# Nanobody mutations against a Rokubacteria helix-hairpin-helix protein

The target was the helix-hairpin-helix DNA-binding motif class 1 domain-containing protein from unclassified Candidatus Rokubacteria.

Target sequence: MIAVLLTPFPALGAQHSGSHEASASVPAVNINTADVKELMTLSGVGRKVAEKIVEYRQTHGPFKKPEELRKIDGIGAALWERNRDRIVIK

Starting nanobody (numbered sequentially, not by an antibody scheme): QVQLVESGGGSVQAGGSLRLSCVASGDISNIIAVGWFRQAPGKEREGVAALFLATGNAYYADSVKGRFTVSLDNAKNTVYLQMNSLKPEDTALYYCAAISSTNGYIWDEDDYDYWGQGTQVTVSA

Predicted complex (target, then binder):
Amino acid sequence: MIAVLLTPFPALGAQHSGSHEASASVPAVNINTADVKELMTLSGVGRKVAEKIVEYRQTHGPFKKPEELRKIDGIGAALWERNRDRIVIK
Amino acid sequence: QVQLVESGGGSVQAGGSLRLSCVASGDISNIIAVGWFRQAPGKEREGVAALFLATGNAYYADSVKGRFTVSLDNAKNTVYLQMNSLKPEDTALYYCAAISSTNGYIWDEDDYDYWGQGTQVTVSA
Repeated sequence: MIAVLLTPFPALGAQHSGSHEASASVPAVNINTADVKELMTLSGVGRKVAEKIVEYRQTHGPFKKPEELRKIDGIGAALWERNRDRIVIK
Repeated sequence: QVQLVESGGGSVQAGGSLRLSCVASGDISNIIAVGWFRQAPGKEREGVAALFLATGNAYYADSVKGRFTVSLDNAKNTVYLQMNSLKPEDTALYYCAAISSTNGYIWDEDDYDYWGQGTQVTVSA
């Protein structure tokens, strides 16, 4: 337990166990603002799926929960789970 | 720059049909969707239909579903609005418009980047 990292200020995270967590070093993708190129940086998301993401938000309004991404044809549970730590809606 | 030019408006009796055309020119490679809007006298402008160019999917306002169809002719850079079973309440100035941003909502006119000048449709009882 690293108490020193918890006390002087709000740490950037709630706890620190290391600084090399892969998901923490990979840029977040805002699915409400990202263009097709940025959406394609998500694992398993090609151009056709990225275009469907954009079409969904442009027809239904912005995503209200990151989990709504699973409503997109081509985004199943496995793809969602691989990317969930990167997906934000701000 | 993108230019949009509507044509095909006119007068028709109720139950009739018209086909509107929207010809796009200029730097059209970034257009994501083309929408049709209409403004009746004394009313706010409202979205009627939209077509996403990449997927070919079309979306319609409830008031026109089953009567209006939007389609694309890629060779002519033209989007059509086929209007069947026309009613007097369809009388309006019809506009085509285009979204080039991935952040626009198809039913919000403020999110459309390019607009035509409009073509009048008049449906008499």

All structures and binding effects described here were predicted by computation, and none was measured in the laboratory.

## Round 1: p.Phe52Lys

Phe52 in the binder's CDR2 lay against Glu55, Gln58 and Thr59 on a target helix. Changing it to lysine made a far poorer predicted binder, with no reliable placement on the target. A flexible, charged chain probably could not replace the ring's broad surface, even beside a glutamate.

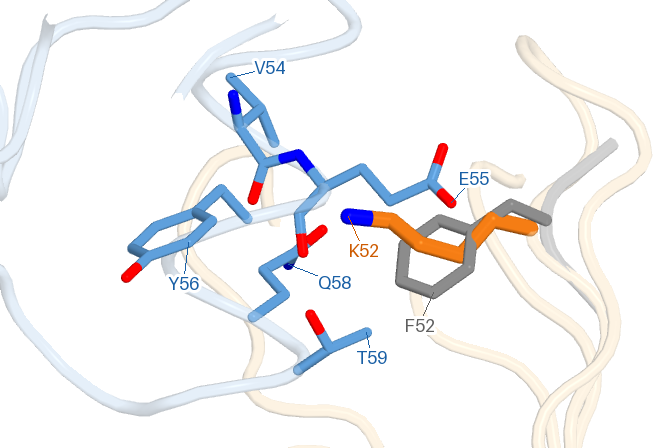
p.Phe52Lys laid onto the earlier pose, with the old side chain gray, the new one orange and target residues, including Glu55, Gln58 and Thr59, blue. The close-ups each come from a single predicted structure, whose polar contacts are dashed; a bond that most other predictions lack is treated as absent in the text.

## Round 2: p.Tyr59Leu, p.Ser101His, p.Thr102Ser

Binder Tyr59 (CDR2) hydrogen-bonded to target Glu55 and touched Thr59. In CDR3, Ser101 and Thr102 made backbone hydrogen bonds to target Gln58, and Thr102 also bonded to Arg57 and touched Asp35 and Val54. The triple mutant scored far below the parent sequence. Its pose was uncertain, and no single mutation could be blamed.

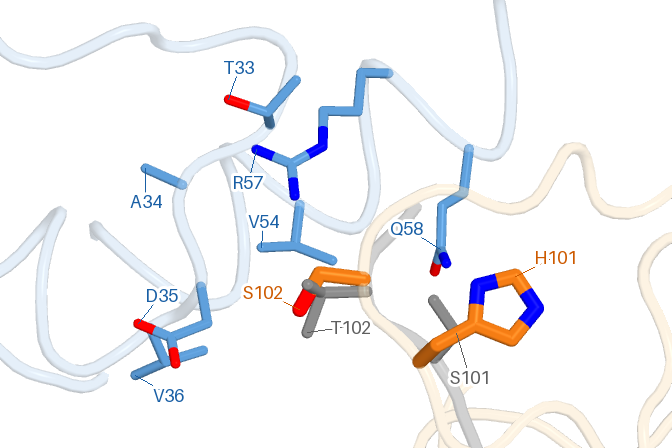
p.Thr102Ser and p.Ser101His near target Asp35, Val54, Arg57 and Gln58.

## Round 3: p.Ser101Glu, p.Thr102Ile, p.Gly104His

These mutations replaced three CDR3 residues that each made a backbone hydrogen bond to target Gln58. The calculation strongly disfavored the combination and gave no dependable complex. Larger side chains may have disturbed the loop shape needed for those bonds.

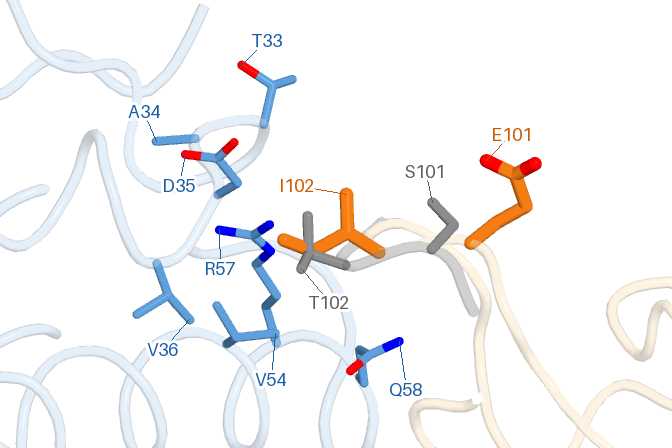
p.Thr102Ile and p.Ser101Glu beside target Asp35, Val54, Arg57 and Gln58.

## Round 4: p.Gly104Arg

Binder Gly104, whose backbone bonded to target Gln58, was changed on its own to arginine. The predicted loss was large, and the binder found no convincing position. The loop probably needed glycine's small size or its unusual backbone freedom.

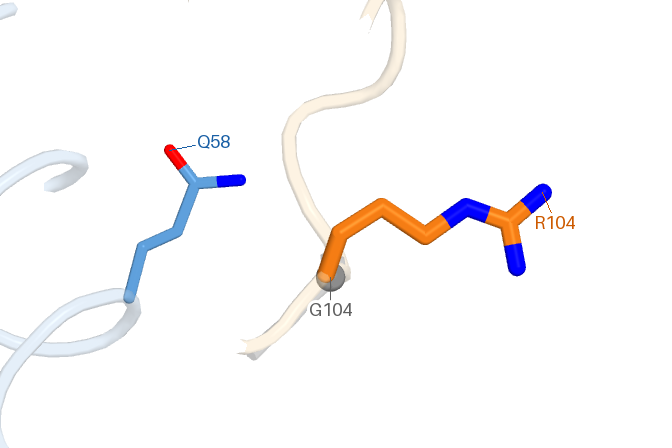
p.Gly104Arg next to target Gln58.

## Round 5: p.Ser101Ala

This mutation removed the hydroxyl from binder Ser101, another backbone partner of target Gln58. The variant scored below the parent sequence. The backbone bond survived, but binder Asn103 lost its hydrogen bond to target Arg57, suggesting that the hydroxyl helped to organize the loop.

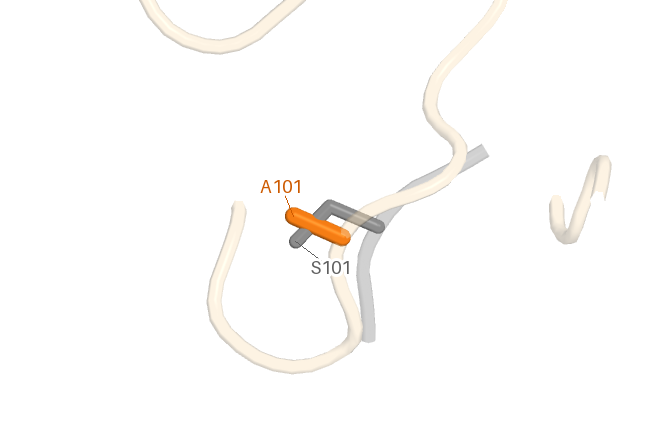
p.Ser101Ala, with no target residue close enough to draw.

## Round 6: p.Tyr105Leu

Tyr105 in CDR3 rested against target Gln58, Thr59 and Gly61. Leucine here made a better predicted binder, which became the parent sequence. Leu105 touched only Gln58, so the contacts did not explain the gain, although a smaller side chain may have let the loop settle more easily.

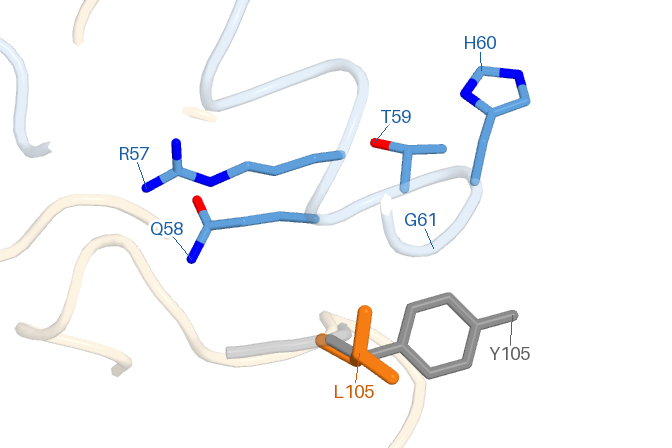
p.Tyr105Leu with target Gln58, Thr59 and Gly61.

## Round 7: p.Phe52Ile

Isoleucine replaced binder Phe52, which now contacted target Glu55 and Gln58. The result was a predicted loss.

Ile52 kept both contacts, and binder Ile32, Thr55 and Leu105 newly reached target Gln58, Glu51 and Gly61, respectively. However, binder Ser101 and Thr102 lost their backbone bonds to Gln58, and Thr102 left target Val54. Exchanging the ring for a branched chain apparently shifted the binder at the expense of CDR3.

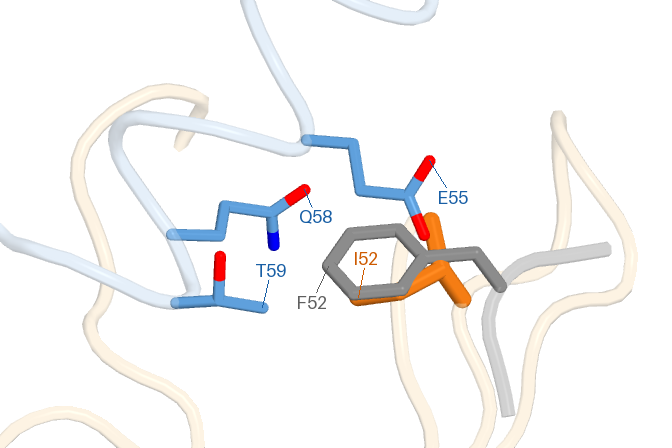
p.Phe52Ile against target Glu55, Gln58 and Thr59.

## Round 8: p.Ile106Arg

Ile106 in CDR3 shared a backbone-to-backbone hydrogen bond with target Gln58 and leaned on Thr59. Arginine was heavily disfavored by the calculation, which produced no trustworthy pose. A long, charged chain probably suited this spot less than a compact, nonpolar one.

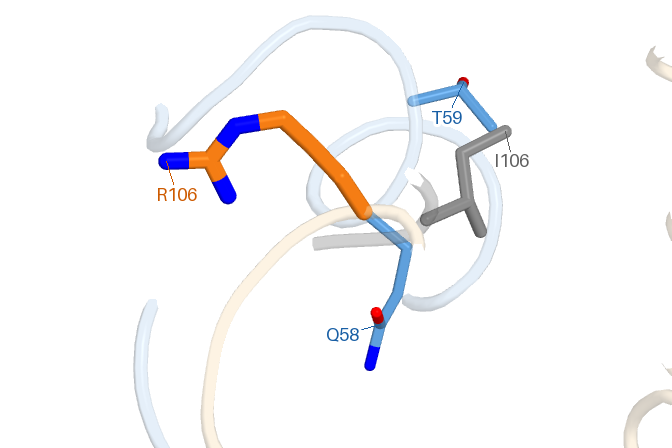
p.Ile106Arg near target Gln58 and Thr59.

## Round 9: p.Asn103Leu

Asn103 in CDR3 hydrogen-bonded to target Arg57. Its replacement by leucine, similar in size but nonpolar, brought a predicted gain and was carried forward. Leu103 instead lay against Thr33 in a target loop. Contact with threonine's partly nonpolar surface may have been worth more than a hydrogen bond for which water competes.

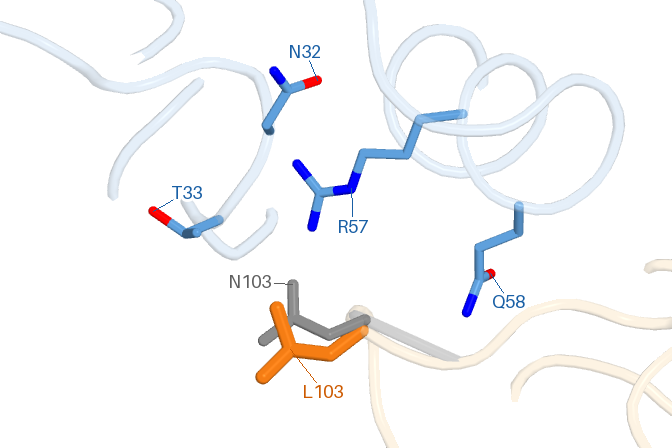
p.Asn103Leu with target Asn32, Thr33, Arg57 and Gln58.

## Round 10: p.Tyr59Leu

Binder Tyr59, which bonded to target Glu55 and lay across Glu55 and Thr59, was now changed alone. The leucine variant was a poorer predicted binder. Leu59 retained only the Thr59 contact, while binder Ile106 lost its own contact with Thr59. Leucine likely lacked both the reach and the polar tip to engage Glu55.

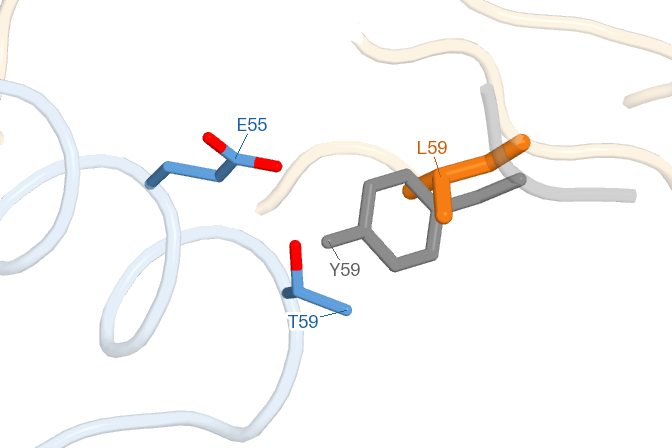
p.Tyr59Leu beside target Glu55 and Thr59.

## Round 11: p.Phe52Leu, p.Thr102Ile, p.Leu105Val

Binder Phe52, Thr102 and Leu105 all engaged target Gln58, with Phe52 also meeting Glu55, and Thr102 meeting Asp35, Val54 and Arg57. Mutating the three together caused a large predicted loss.

Leu52 kept the ring's partners, but Ile102 touched only Asp35 and Val105 moved to target Gly61. Binder Ser101 and Gly104 lost their bonds to Gln58, and binder Ala54 parted from target Glu51. The loss of CDR3 hydrogen bonds was the likely cause, though it could not be assigned to one mutation.

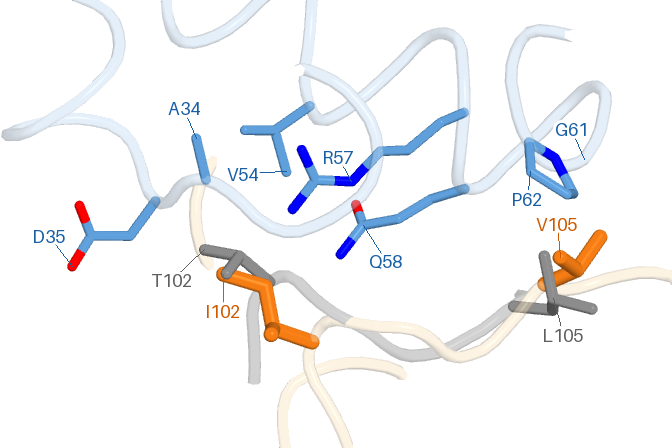
p.Thr102Ile and p.Leu105Val with target Asp35, Arg57, Gln58 and Gly61.

## Round 12: p.Ala54Ser, p.Thr55Ser, p.Glu109Pro

In CDR2, Ala54 touched target Glu51, while Thr55 touched and hydrogen-bonded to target Glu55. Glu109 in CDR3 had no consistent target contact. The triple mutant scored above the parent sequence and replaced it.

Ser54 formed a hydrogen bond to Glu51, Ser55 kept the bond to Glu55, and Pro109 made no lasting contact. The added bond may have helped, as may a stiffer, less acidic CDR3, but these effects were not separated.

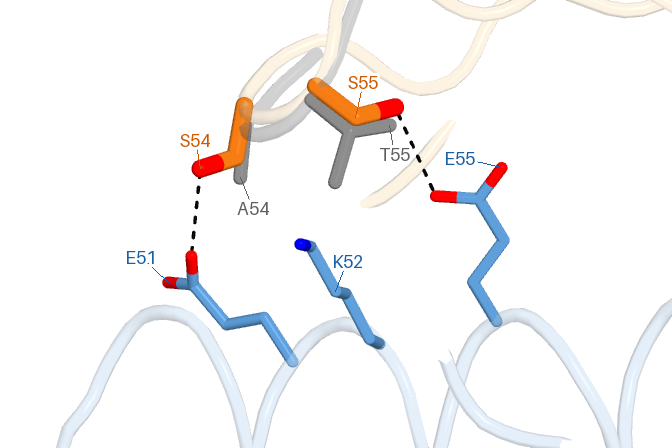
p.Thr55Ser and p.Ala54Ser near target Glu51, Lys52 and Glu55.

## Round 13: p.Ser55Asp, p.Asn57Thr, p.Gly104Leu

Ser55 and Asn57 in CDR2 both hydrogen-bonded to target Glu55, and binder Gly104 bonded to target Gln58. With all three replaced, the design was a much poorer predicted binder and could not be placed reliably. Repulsion between Asp55 and the glutamate was one plausible cause, and loss of the glycine another.

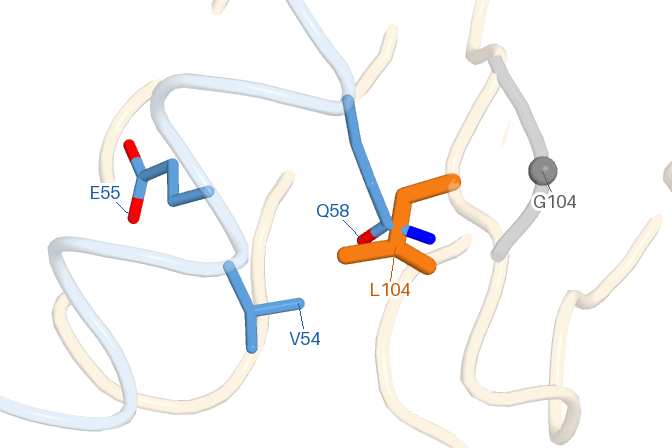
p.Gly104Leu laid onto the earlier pose, with target Val54, Glu55 and Gln58.

## Round 14: p.Phe52Leu, p.Tyr59Phe, p.Thr102Leu

Binder Phe52 and Tyr59 both contacted target Glu55, while binder Thr102 touched target Asp35 and Val54 and made a backbone bond to Arg57. This set scored far below the parent sequence, leaving the binding geometry unresolved. Removing a ring and two hydroxyls may have weakened both loops' contacts at once.

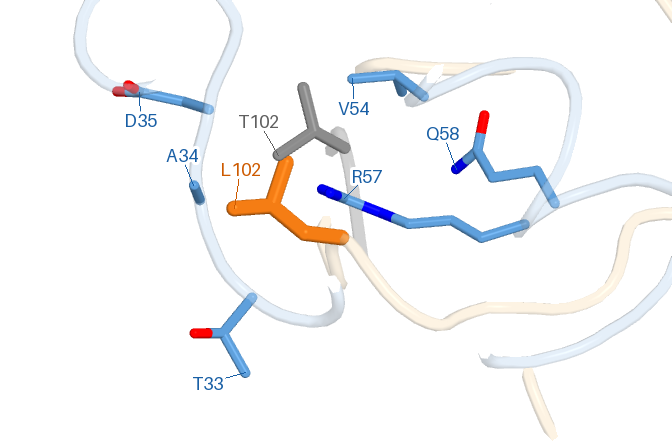
p.Thr102Leu among target Asp35, Val54, Arg57 and Gln58.

## Round 15: p.Gly104Met

Methionine replaced binder Gly104, the backbone partner of target Gln58. A large predicted loss followed, with no credible pose. Because an uncharged chain fared as arginine had, bulk or backbone restriction seemed a likelier cause than charge.

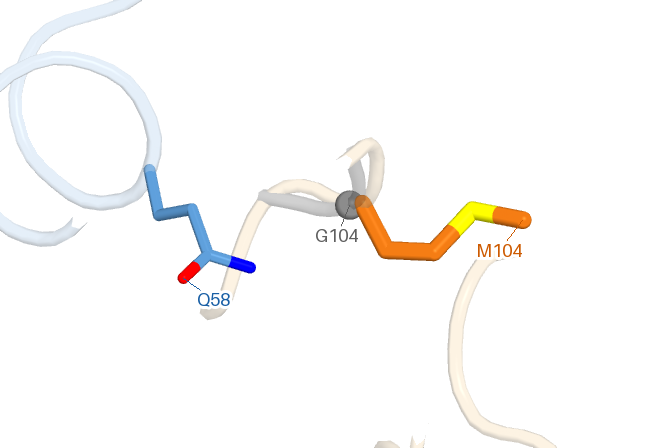
p.Gly104Met next to target Gln58.

## Round 16: p.Asn57Tyr

Binder Asn57 sat against target Glu55 and hydrogen-bonded to it. Tyrosine in its place was disfavored by the calculation. Tyr57 only grazed Glu55, probably because it was too long to put its hydroxyl where the amide had been.

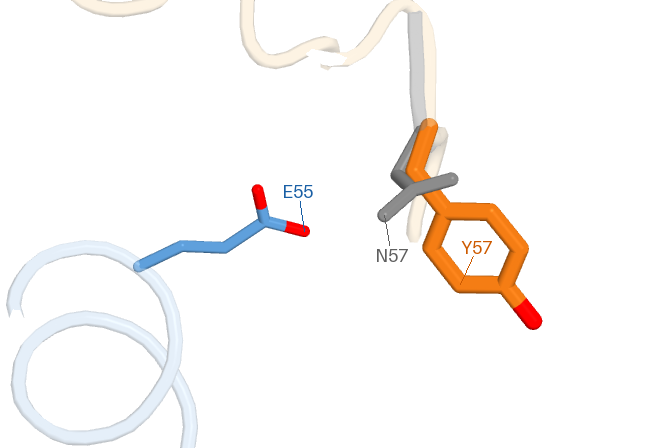
p.Asn57Tyr beside target Glu55.

## Round 17: p.Phe52Ala, p.Ser55Arg, p.Asn57Glu

All three original CDR2 residues engaged target Glu55, Phe52 through packing and the others through hydrogen bonds. The mutant was a far poorer predicted binder, with no well-defined complex. Losing the ring and placing an acid near Glu55 may have outweighed any attraction from the arginine.

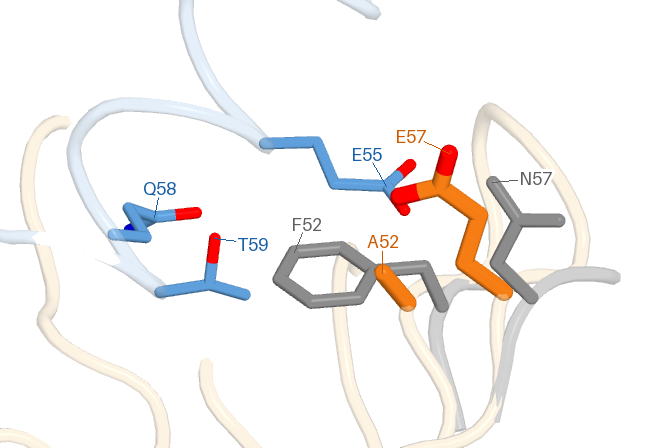
p.Phe52Ala and p.Asn57Glu laid onto the earlier pose, with target Glu55, Gln58 and Thr59.

## Round 18: p.Ile99Val

Ile99 in CDR3, which only brushed target Gln58, was shortened by one carbon. The variant scored far below the parent sequence. Val99 had no persistent target contact, but so small a change in contacts did not explain the result. Ile99 may have supported the loop from within.

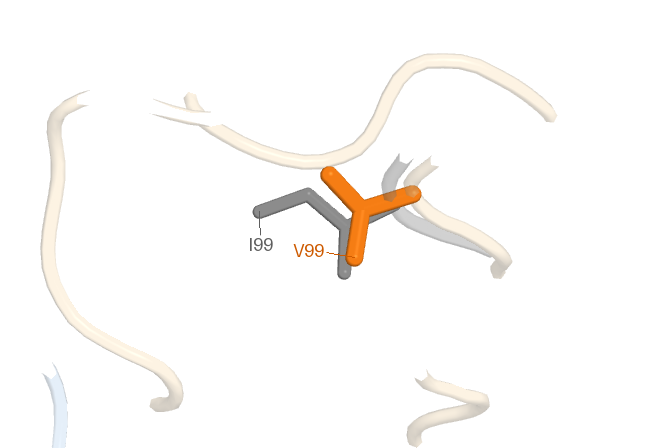
p.Ile99Val, with the old binder laid onto the new pose and no target residue close enough to draw.

## Round 19: p.Phe52Tyr

This mutation added a hydroxyl to binder Phe52, which lay against target Glu55 and Gln58. Predicted binding was essentially unchanged, and the parent sequence was retained. Tyr52 touched Glu55 and Thr59 and hydrogen-bonded to Gln58, suggesting that the aromatic ring mattered more than the extra bond.

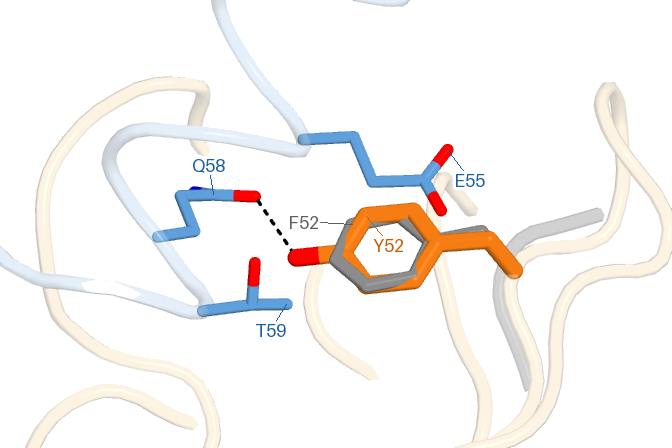
p.Phe52Tyr against target Glu55, Gln58 and Thr59.

## The design with p.Ala54Ser, p.Thr55Ser, p.Asn103Leu, p.Tyr105Leu and p.Glu109Pro

The best design combined the mutations from rounds 6, 9 and 12. It was a far better predicted binder than the starting nanobody, and its interface was modelled with confidence.

Final sequence: QVQLVESGGGSVQAGGSLRLSCVASGDISNIIAVGWFRQAPGKEREGVAALFLSSGNAYYADSVKGRFTVSLDNAKNTVYLQMNSLKPEDTALYYCAAISSTLGLIWDPDDYDYWGQGTQVTVSA

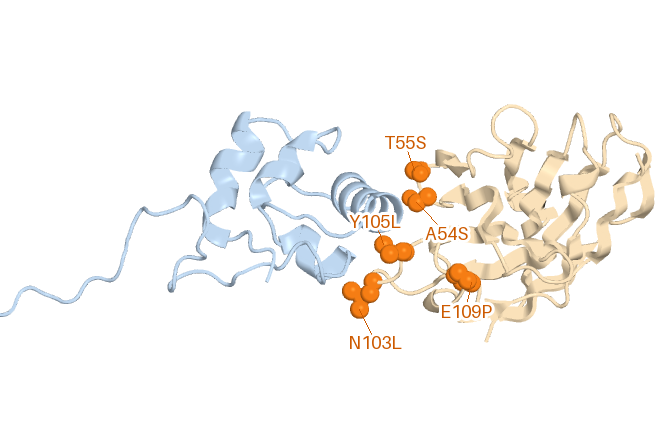
The whole final complex, with the target pale blue, the binder pale orange and the side chains that differ from the start as orange spheres.

## What the predictions favored

In CDR2, the predictions favored small, neutral hydrogen-bond donors facing the target's acidic helix surface: Ser54 at target Glu51, and Ser55 and Asn57 at target Glu55. The two serines were introduced only together, alongside Pro109. Binder position 52 did best with an aromatic ring, either phenylalanine or tyrosine, and position 59 with a tyrosine that reached Glu55.

In CDR3, they favored a loop whose backbone bonded to target Gln58 through Ser101, Gly104 and Ile106, and to target Arg57 through Thr102. Medium-sized nonpolar side chains suited binder positions 103, 105 and 106, against target Thr33, Gln58 and Thr59.

The binder changes to avoid, on these predictions, were bulk at Gly104, positive charge at Phe52 or Ile106, a large ring at Asn57, and trimming of Ile99 or Ser101. Replacing Thr102 or putting acids opposite target Glu55 was also disfavored, though both were tested only alongside other mutations.